Engineer: The target is a bacterial protein of the nuclear transport factor 2 family: MAQQLTAEEQEVLDVFQSFLNGMQERRPASLLEMVLPDGMMTRVSNGEVRQLTIAALLDIFPKDGTSVLEERIYDPIVRTEGDIAVIWCAYDFRVDGEIRHSGTNIVSLARVDGRWLISGLSDTARYPSASAA

The starting design is a 93-residue minibinder: MKKIYELDIDDIDLDLPDDDKELFLQGLKALVREAKRKGRPLTEKELKSIIDFIVELMAIDIIARGEFKNKEEEEEAKEKMKEELMRLFKKAK

Computed backbone of the complex, before any changes:
Amino acid sequence: MAQQLTAEEQEVLDVFQSFLNGMQERRPASLLEMVLPDGMMTRVSNGEVRQLTIAALLDIFPKDGTSVLEERIYDPIVRTEGDIAVIWCAYDFRVDGEIRHSGTNIVSLARVDGRWLISGLSDTARYPSASAA
Amino acid sequence: MKKIYELDIDDIDLDLPDDDKELFLQGLKALVREAKRKGRPLTEKELKSIIDFIVELMAIDIIARGEFKNKEEEEEAKEKMKEELMRLFKKAK
């Protein structure tokens, strides 16, 4: 199942993990330099497509909350070609240890002046229910 | 009529603590910034999409504090927040 990532693929994955770490630590302003200025966030859930720029997402992200945030990613697939890359991974998002939602992340990146920058972030989101329906 | 950056928590018509109303103002300011970045008026679909993201993110800490009795009450509060964001955004333009 798991294949070892190349050094470049690991570098790409590390950029996304660093982005997630910054969000989890509620340091969104420091993450703007990791993102192309017009990079888009797209979430598809409950039959609806929602979009905003990643810059706007970082701007509205709650910096002063006290809940413990964690996004765990699983089984990443990374592809590169020249100066573009994509990550496909499963994830769950947890607040104070409880899963709030889960889904799939698709992350696109471009290498600009030797640095990998996030150009797009898409996900699905499934929310837990009280029953298995 | 006030500009969005002149609004304060007393302008928000929601039954929320002051700290949560401050989060609401941050969300409203972010909505305005996104609208300006577009360089054109937001469509109704775009506006609703951005508001949905804002409310989802604002709710992270509000829900974690356990202030709602059940899922239905959480969803009702989110809907009221969406409506108030829409109202204030349109009023301040």

How does it sit?

Analyst: Its second helix lies across the target's strands and the helix carrying Leu57 and Ile60, while its first helix meets the target around Ala56 and Asp59. Every structure and change in binding here is computed, not measured.

Engineer: The first candidate has I50P and D61T, in the second helix. Binder Ile50 rests on target Leu52; binder Asp61 forms a salt bridge with target Arg26 and hydrogen-bonds to Ser67. Do these swaps raise binding?

Analyst: They don't; predicted binding falls. Pro50 only grazes the target, and Thr61 trades those polar bonds for contact with target Pro62. Proline may also strain the helix.

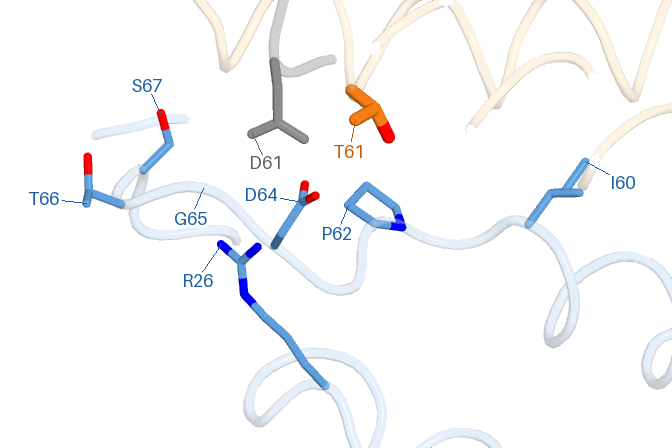
D61T near target Arg26, Pro62 and Ser67, with the old side chain gray, the new one orange and target residues blue. Each close-up shows one of several predicted models, with close polar atoms joined by dashes; only those that persist from model to model count as bonds in the text.

Engineer: Tighter or looser after F53Y and D61E? Binder Phe53, in the same helix, lies against target Met41, Arg43, Arg50 and Leu52, and Asp61 holds target Arg26.

Analyst: Looser, as modelled. Glu61 keeps the salt bridge, but Tyr53 loses target Met41. Its hydroxyl may fit poorly there.

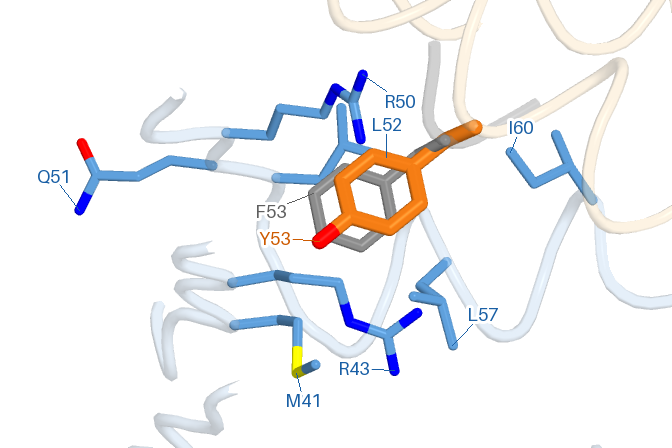
F53Y near target Met41, Arg43 and Leu52.

Engineer: Binder Ser49 touches target Arg50 and bonds to the Gln51 backbone. Do S49D and D61N make a weaker binder?

Analyst: Yes, weaker in prediction. Asp49 loses those contacts and sits near the like-charged target Glu48. Neutral Asn61 cannot keep the Arg26 salt bridge. Either could be responsible.

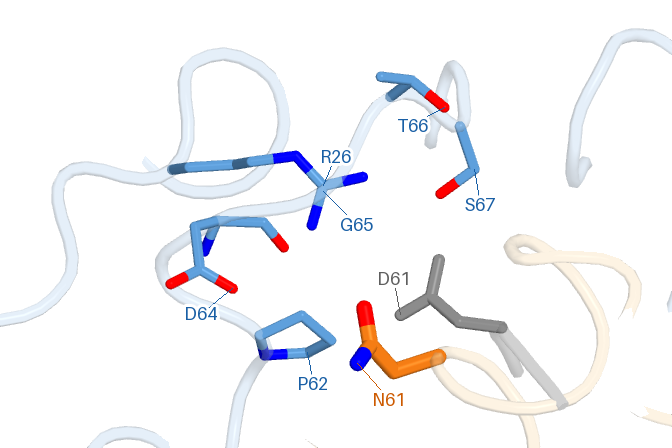
D61N near target Arg26, Pro62 and Ser67.

Engineer: Do R33K and F53W strengthen binding? Binder Arg33, in the first helix, pairs with target Asp59, and Phe53 covers the patch around target Met41.

Analyst: No, predicted binding stays about the same. Lys33 preserves the salt bridge, and Trp53 keeps the patch while reaching target Leu57, so a larger ring seems tolerated.

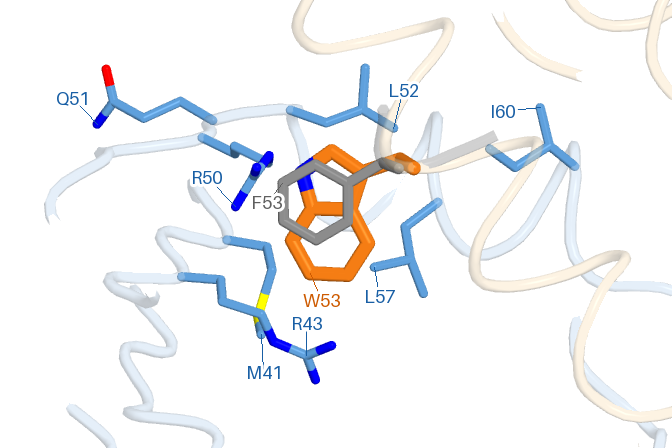
F53W near target Met41, Leu52 and Leu57.

Engineer: How do E34G and S49G alter the interaction? Binder Glu34 bonds to target Thr53 and touches Ala56; Ser49 lies along target Arg50 and Gln51.

Analyst: The computed interaction is diminished. Gly34 has no lasting contact, and Gly49 just brushes Arg50. Glycine offers little surface and may loosen both helices.

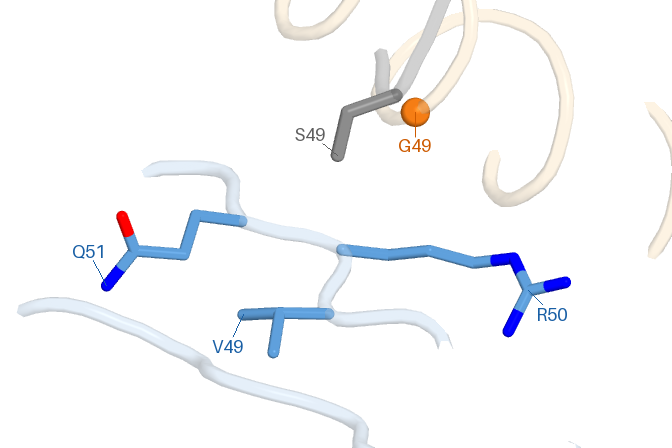
S49G beside target Val49, Arg50 and Gln51.

Engineer: Say whether F53Y with A64I raises binding. Binder Phe53 contacts target Met41, while Ala64 skims target Ser67, Val95, Asp96 and Arg100.

Analyst: It doesn't; it lowers predicted binding. Ile64 settles against target Val95, but Tyr53 again loses Met41, which makes tyrosine a suspect.

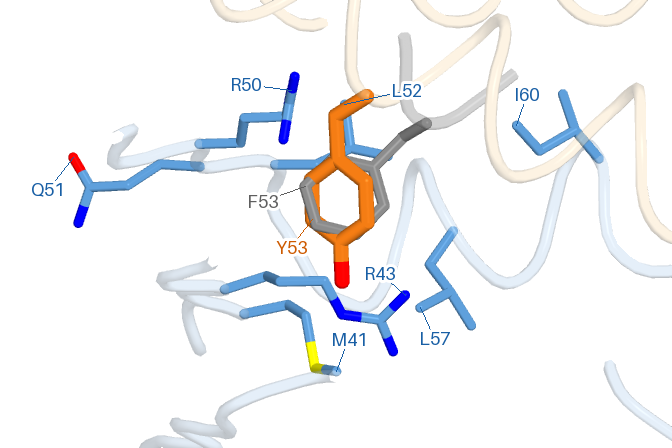
F53Y near target Met41, Arg50 and Gln51.

Engineer: Tighter or looser with E56D and D61E? Binder Glu56 hydrogen-bonds to target Tyr127, and Asp61 to target Ser67.

Analyst: Looser, by prediction. Glu61 still holds Arg26 and Ser67, but Asp56 loses its bond to Tyr127, probably for lack of reach.

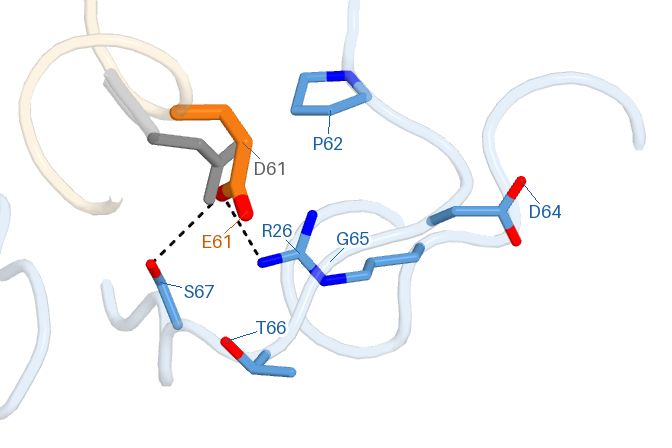
D61E near target Arg26, Gly65 and Ser67.

Engineer: Do E34V and L57F weaken the binder? Its Glu34 meets target Thr53 and Ala56, and its Leu57 nestles among target Leu57, Ile60 and Phe61.

Analyst: No, it is predicted to be stronger, and this becomes the best design so far. Val34 lies against target Ala56 and Asp59. Phe57 keeps the leucine's partners and adds target Pro62, plausibly filling this hydrophobic site better. Binder Arg37 also gains a salt bridge to Asp59. Neither swap can take sole credit.

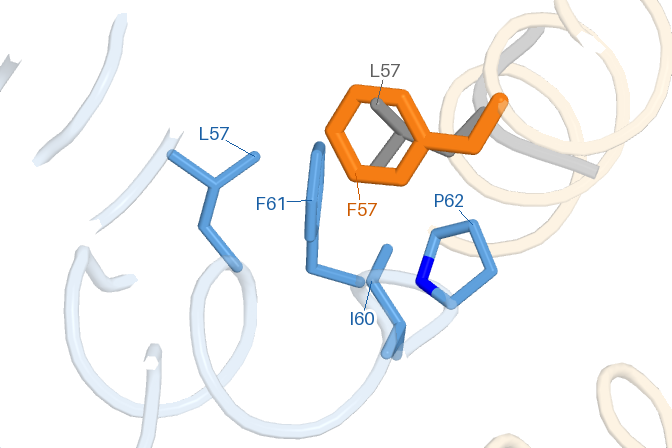
L57F among target Leu57, Ile60, Phe61 and Pro62.

Engineer: On that design, do R37K and S49D strengthen binding? Binder Arg37 pairs with target Asp59, and Ser49 touches target Arg50 and Gln51.

Analyst: Yes, predicted binding strengthens, and both carry forward. Lys37 keeps the salt bridge, Asp49 keeps the bond to the Gln51 backbone, and binder Lys45 gains one to the target Val49 backbone. Aspartate may suit the positive Arg50 nearby, though it fared worse alongside D61N, so context seems to matter.

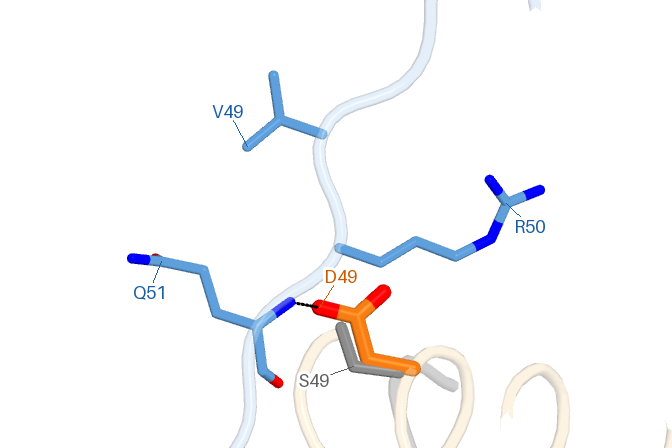
S49D beside target Val49, Arg50 and Gln51.

Engineer: What do F53M and F57I do to the interaction? These binder rings cover the target from Met41 and Leu52 across to Phe61 and Pro62.

Analyst: They leave it about level in the model. Met53 keeps only target Met41 and Leu52; Ile57 keeps Ile60, Phe61 and Pro62. Hydrophobic character may matter more than the rings themselves.

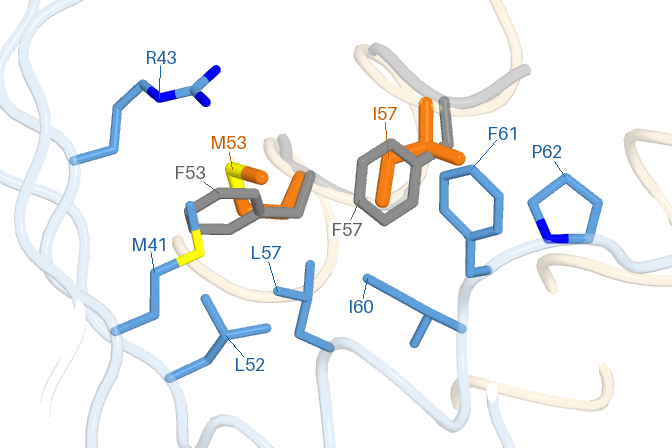
F53M and F57I near target Met41, Leu52, Ile60 and Phe61.

Engineer: Do E56Q and E74K raise binding? Binder Glu56 and third-helix Glu74 both pair with target Arg100, and Glu56 also bonds to target Tyr127.

Analyst: They don't; predicted binding is flat. Gln56 bonds to target Arg43 instead, and Lys74 makes no stable contact. The Arg100 salt bridges appear dispensable here.

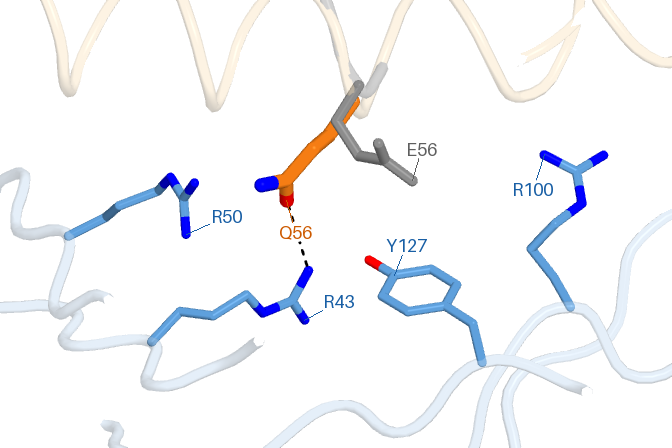
E56Q near target Arg43, Arg100 and Tyr127.

Engineer: Tighter or looser after D49T and E56L? Binder Asp49 holds the target Gln51 backbone, and Glu56 holds target Arg100 and Tyr127.

Analyst: Looser, as computed. Both new residues only graze the target, and binder Lys45 loses its backbone bond. Unlike glutamine, leucine has no side-chain hydrogen bond to offer as a replacement.

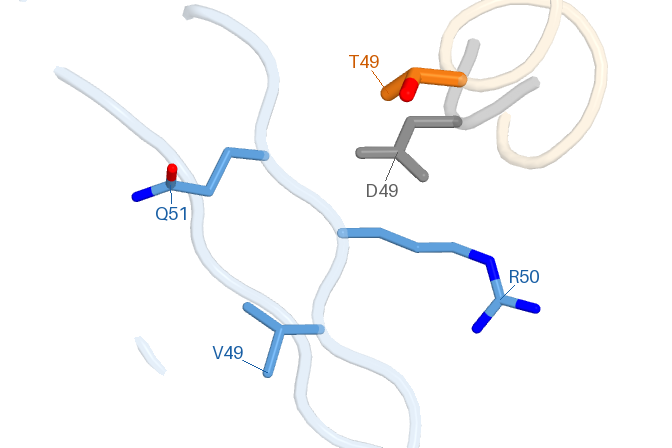
D49T beside target Val49, Arg50 and Gln51.

Engineer: Do D61E and A64S give a weaker binder? Its Asp61 binds target Arg26 and the Gly65 to Ser67 loop, while Ala64 hardly reaches target Ser67, Val95 and Asp96.

Analyst: No, a stronger one in prediction, now the best design so far. Glu61 preserves the network, and Ser64 touches target Ser67 and hydrogen-bonds to Asp96. That new bond is a likely contributor, though the swaps aren't separated.

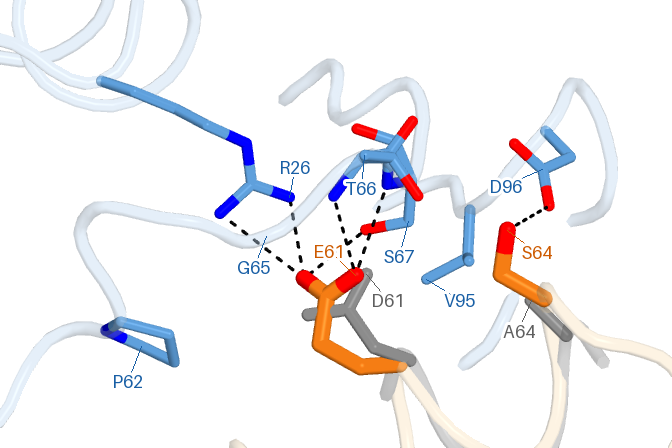
D61E and A64S near target Arg26, Ser67 and Asp96.

Engineer: Do I12V and Q26K strengthen binding? Binder Ile12, in a loop, has no regular target contact; first-helix Gln26 bonds to target Asp64.

Analyst: No, modelled binding hardly moves. Val12 stays clear of the target, and Lys26 forms a salt bridge with Asp64, apparently an even trade.

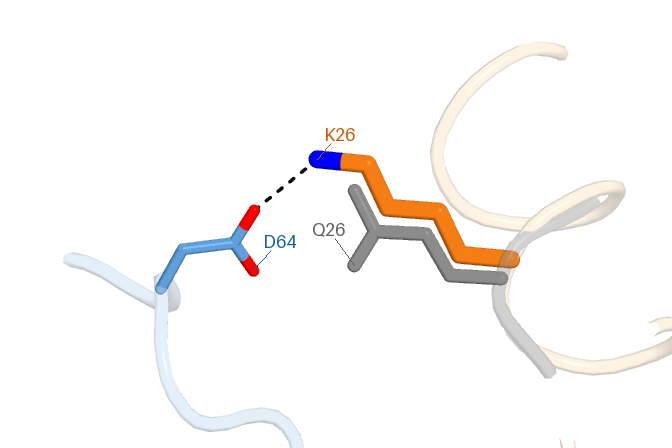
Q26K beside target Asp64.

Engineer: How do A30I and F53Y affect the interaction? Binder Ala30 sits on target Ile60, and Phe53 spans target Met41, Arg43, Arg50, Leu52 and Leu57.

Analyst: It is predicted to diminish. Tyr53 leaves Met41 and both arginines and touches target Ile60. Ile30 still meets Ile60, but other first-helix contacts go, perhaps through crowding.

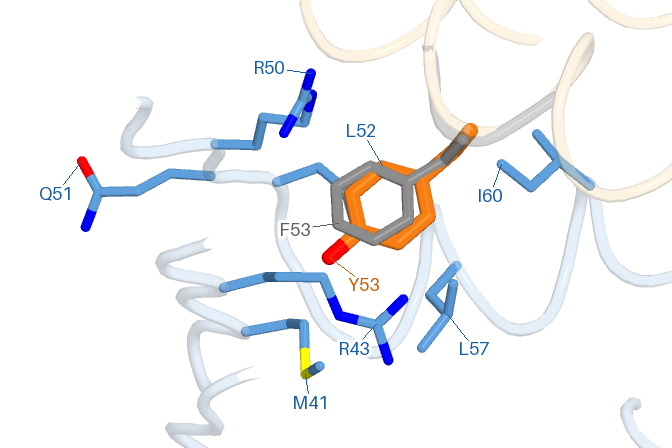
F53Y near target Met41, Leu52, Leu57 and Ile60.

Engineer: Say whether D49L with F57L raises binding. Binder Asp49 bonds to the target Gln51 backbone, and Phe57 fills the site from target Leu57 to Pro62.

Analyst: It doesn't; predicted binding drops sharply. Leu49 touches Arg50 and Gln51 without the hydrogen bond, and binder Lys45 loses its own. The new Leu57 misses target Leu57. Since isoleucine was tolerated with the same loss, I suspect position 49 more.

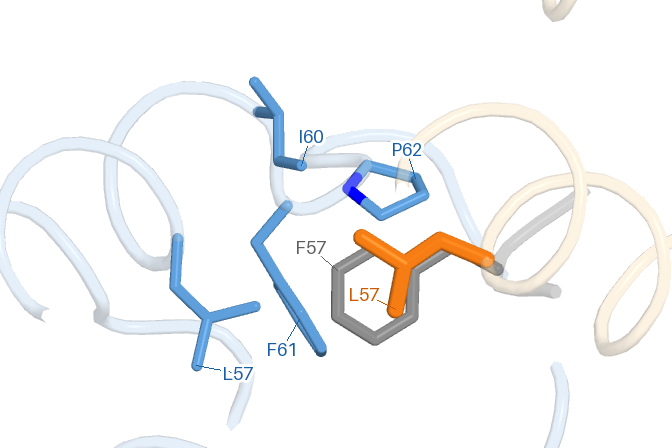
F57L among target Leu57, Ile60, Phe61 and Pro62.

Engineer: Tighter or looser with F57D and E74A? Binder Phe57 occupies that hydrophobic site, and Glu74 pairs with target Arg100.

Analyst: Looser, in the model. Asp57 retains only target Pro62, Ala74 has no firm contact, and binder Glu56 loses Arg100 and Tyr127. A charge among hydrophobic residues is the likely cost.

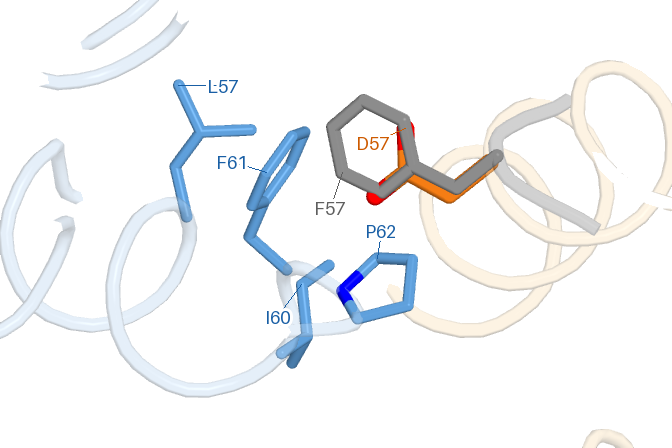
F57D among target Leu57, Ile60, Phe61 and Pro62.

Engineer: Do K45L and E74D weaken the binder? Its Lys45 bonds to the target Val49 backbone, and Glu74 reaches target Arg100.

Analyst: Yes, it is predicted weaker. Neither new residue holds the target, and binder Ser64 loses Ser67 and Asp96. Glu74 was replaceable earlier, so losing Lys45 may matter more.

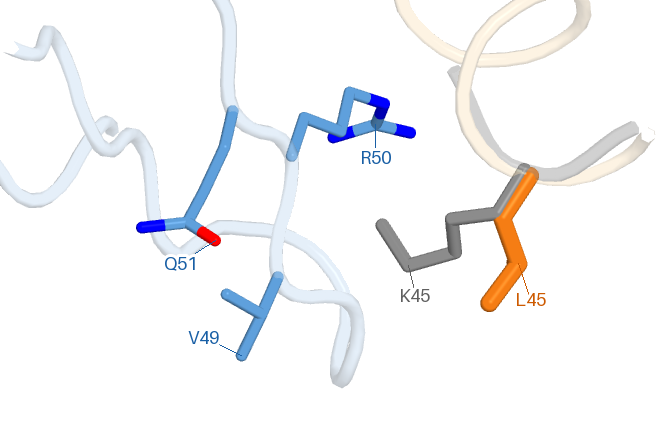
K45L near target Val49, Arg50 and Gln51.

Engineer: Do I63K and E83K strengthen binding? Binder Ile63 just brushes target Arg100, and third-helix Glu83 has no consistent contact.

Analyst: No, predicted binding stays about the same. Neither lysine engages the target, which probably explains it.

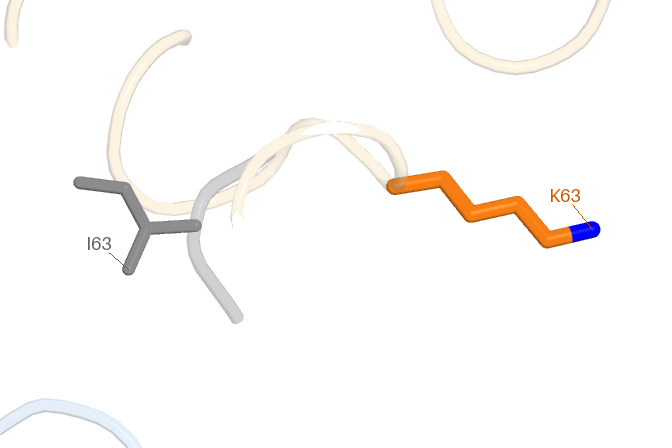
I63K, with the old binder laid onto the new pose and no target residue close enough to draw.

Engineer: Which design is best overall?

Analyst: The one carrying E34V, R37K, S49D, L57F, D61E and A64S. Its predicted binding is far better than the start's, with a confidently modelled interface: MKKIYELDIDDIDLDLPDDDKELFLQGLKALVRVAKKKGRPLTEKELKDIIDFIVEFMAIEIISRGEFKNKEEEEEAKEKMKEELMRLFKKAK

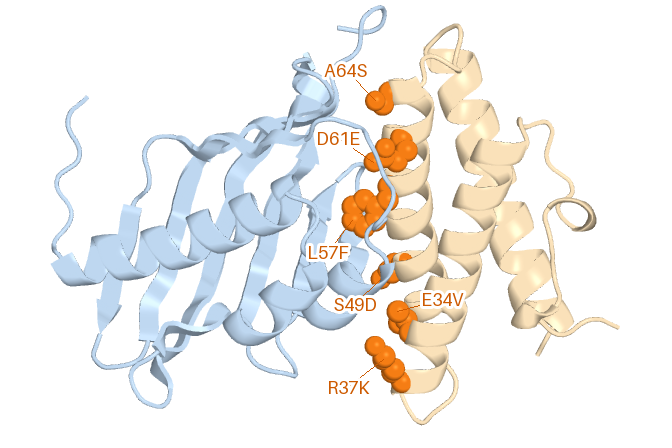
The final complex, target pale blue and binder pale orange, with side chains that differ from the start as orange spheres.

Engineer: What does this target want from a binder?

Analyst: The predictions favor a hydrophobic center with polar edges, though paired swaps leave individual effects uncertain. Binder positions 53 and 57 carry the center, covering target Met41, Leu52, Leu57, Ile60 and Phe61. Phenylalanine suits both, and some other hydrophobic residues are tolerated. Binder Ile50, Ile54 and Ile60 extend that surface.

At one edge, the predictions favor binder Lys45 and Asp49, bonding to the backbone of the target's strand. At the other, they favor an acid at 61 for target Arg26 and Ser67, and serine at 64 for Asp96. Position 56 does best long and polar. The first helix suits alanine at 30, valine at 34, and positive residues at 33 and 37 facing target Asp59.

They argue against tyrosine at 53, aspartate at 57, neutral residues at 61, leucine at 45, 49 or 56, and proline or glycine at the helical contacts tried.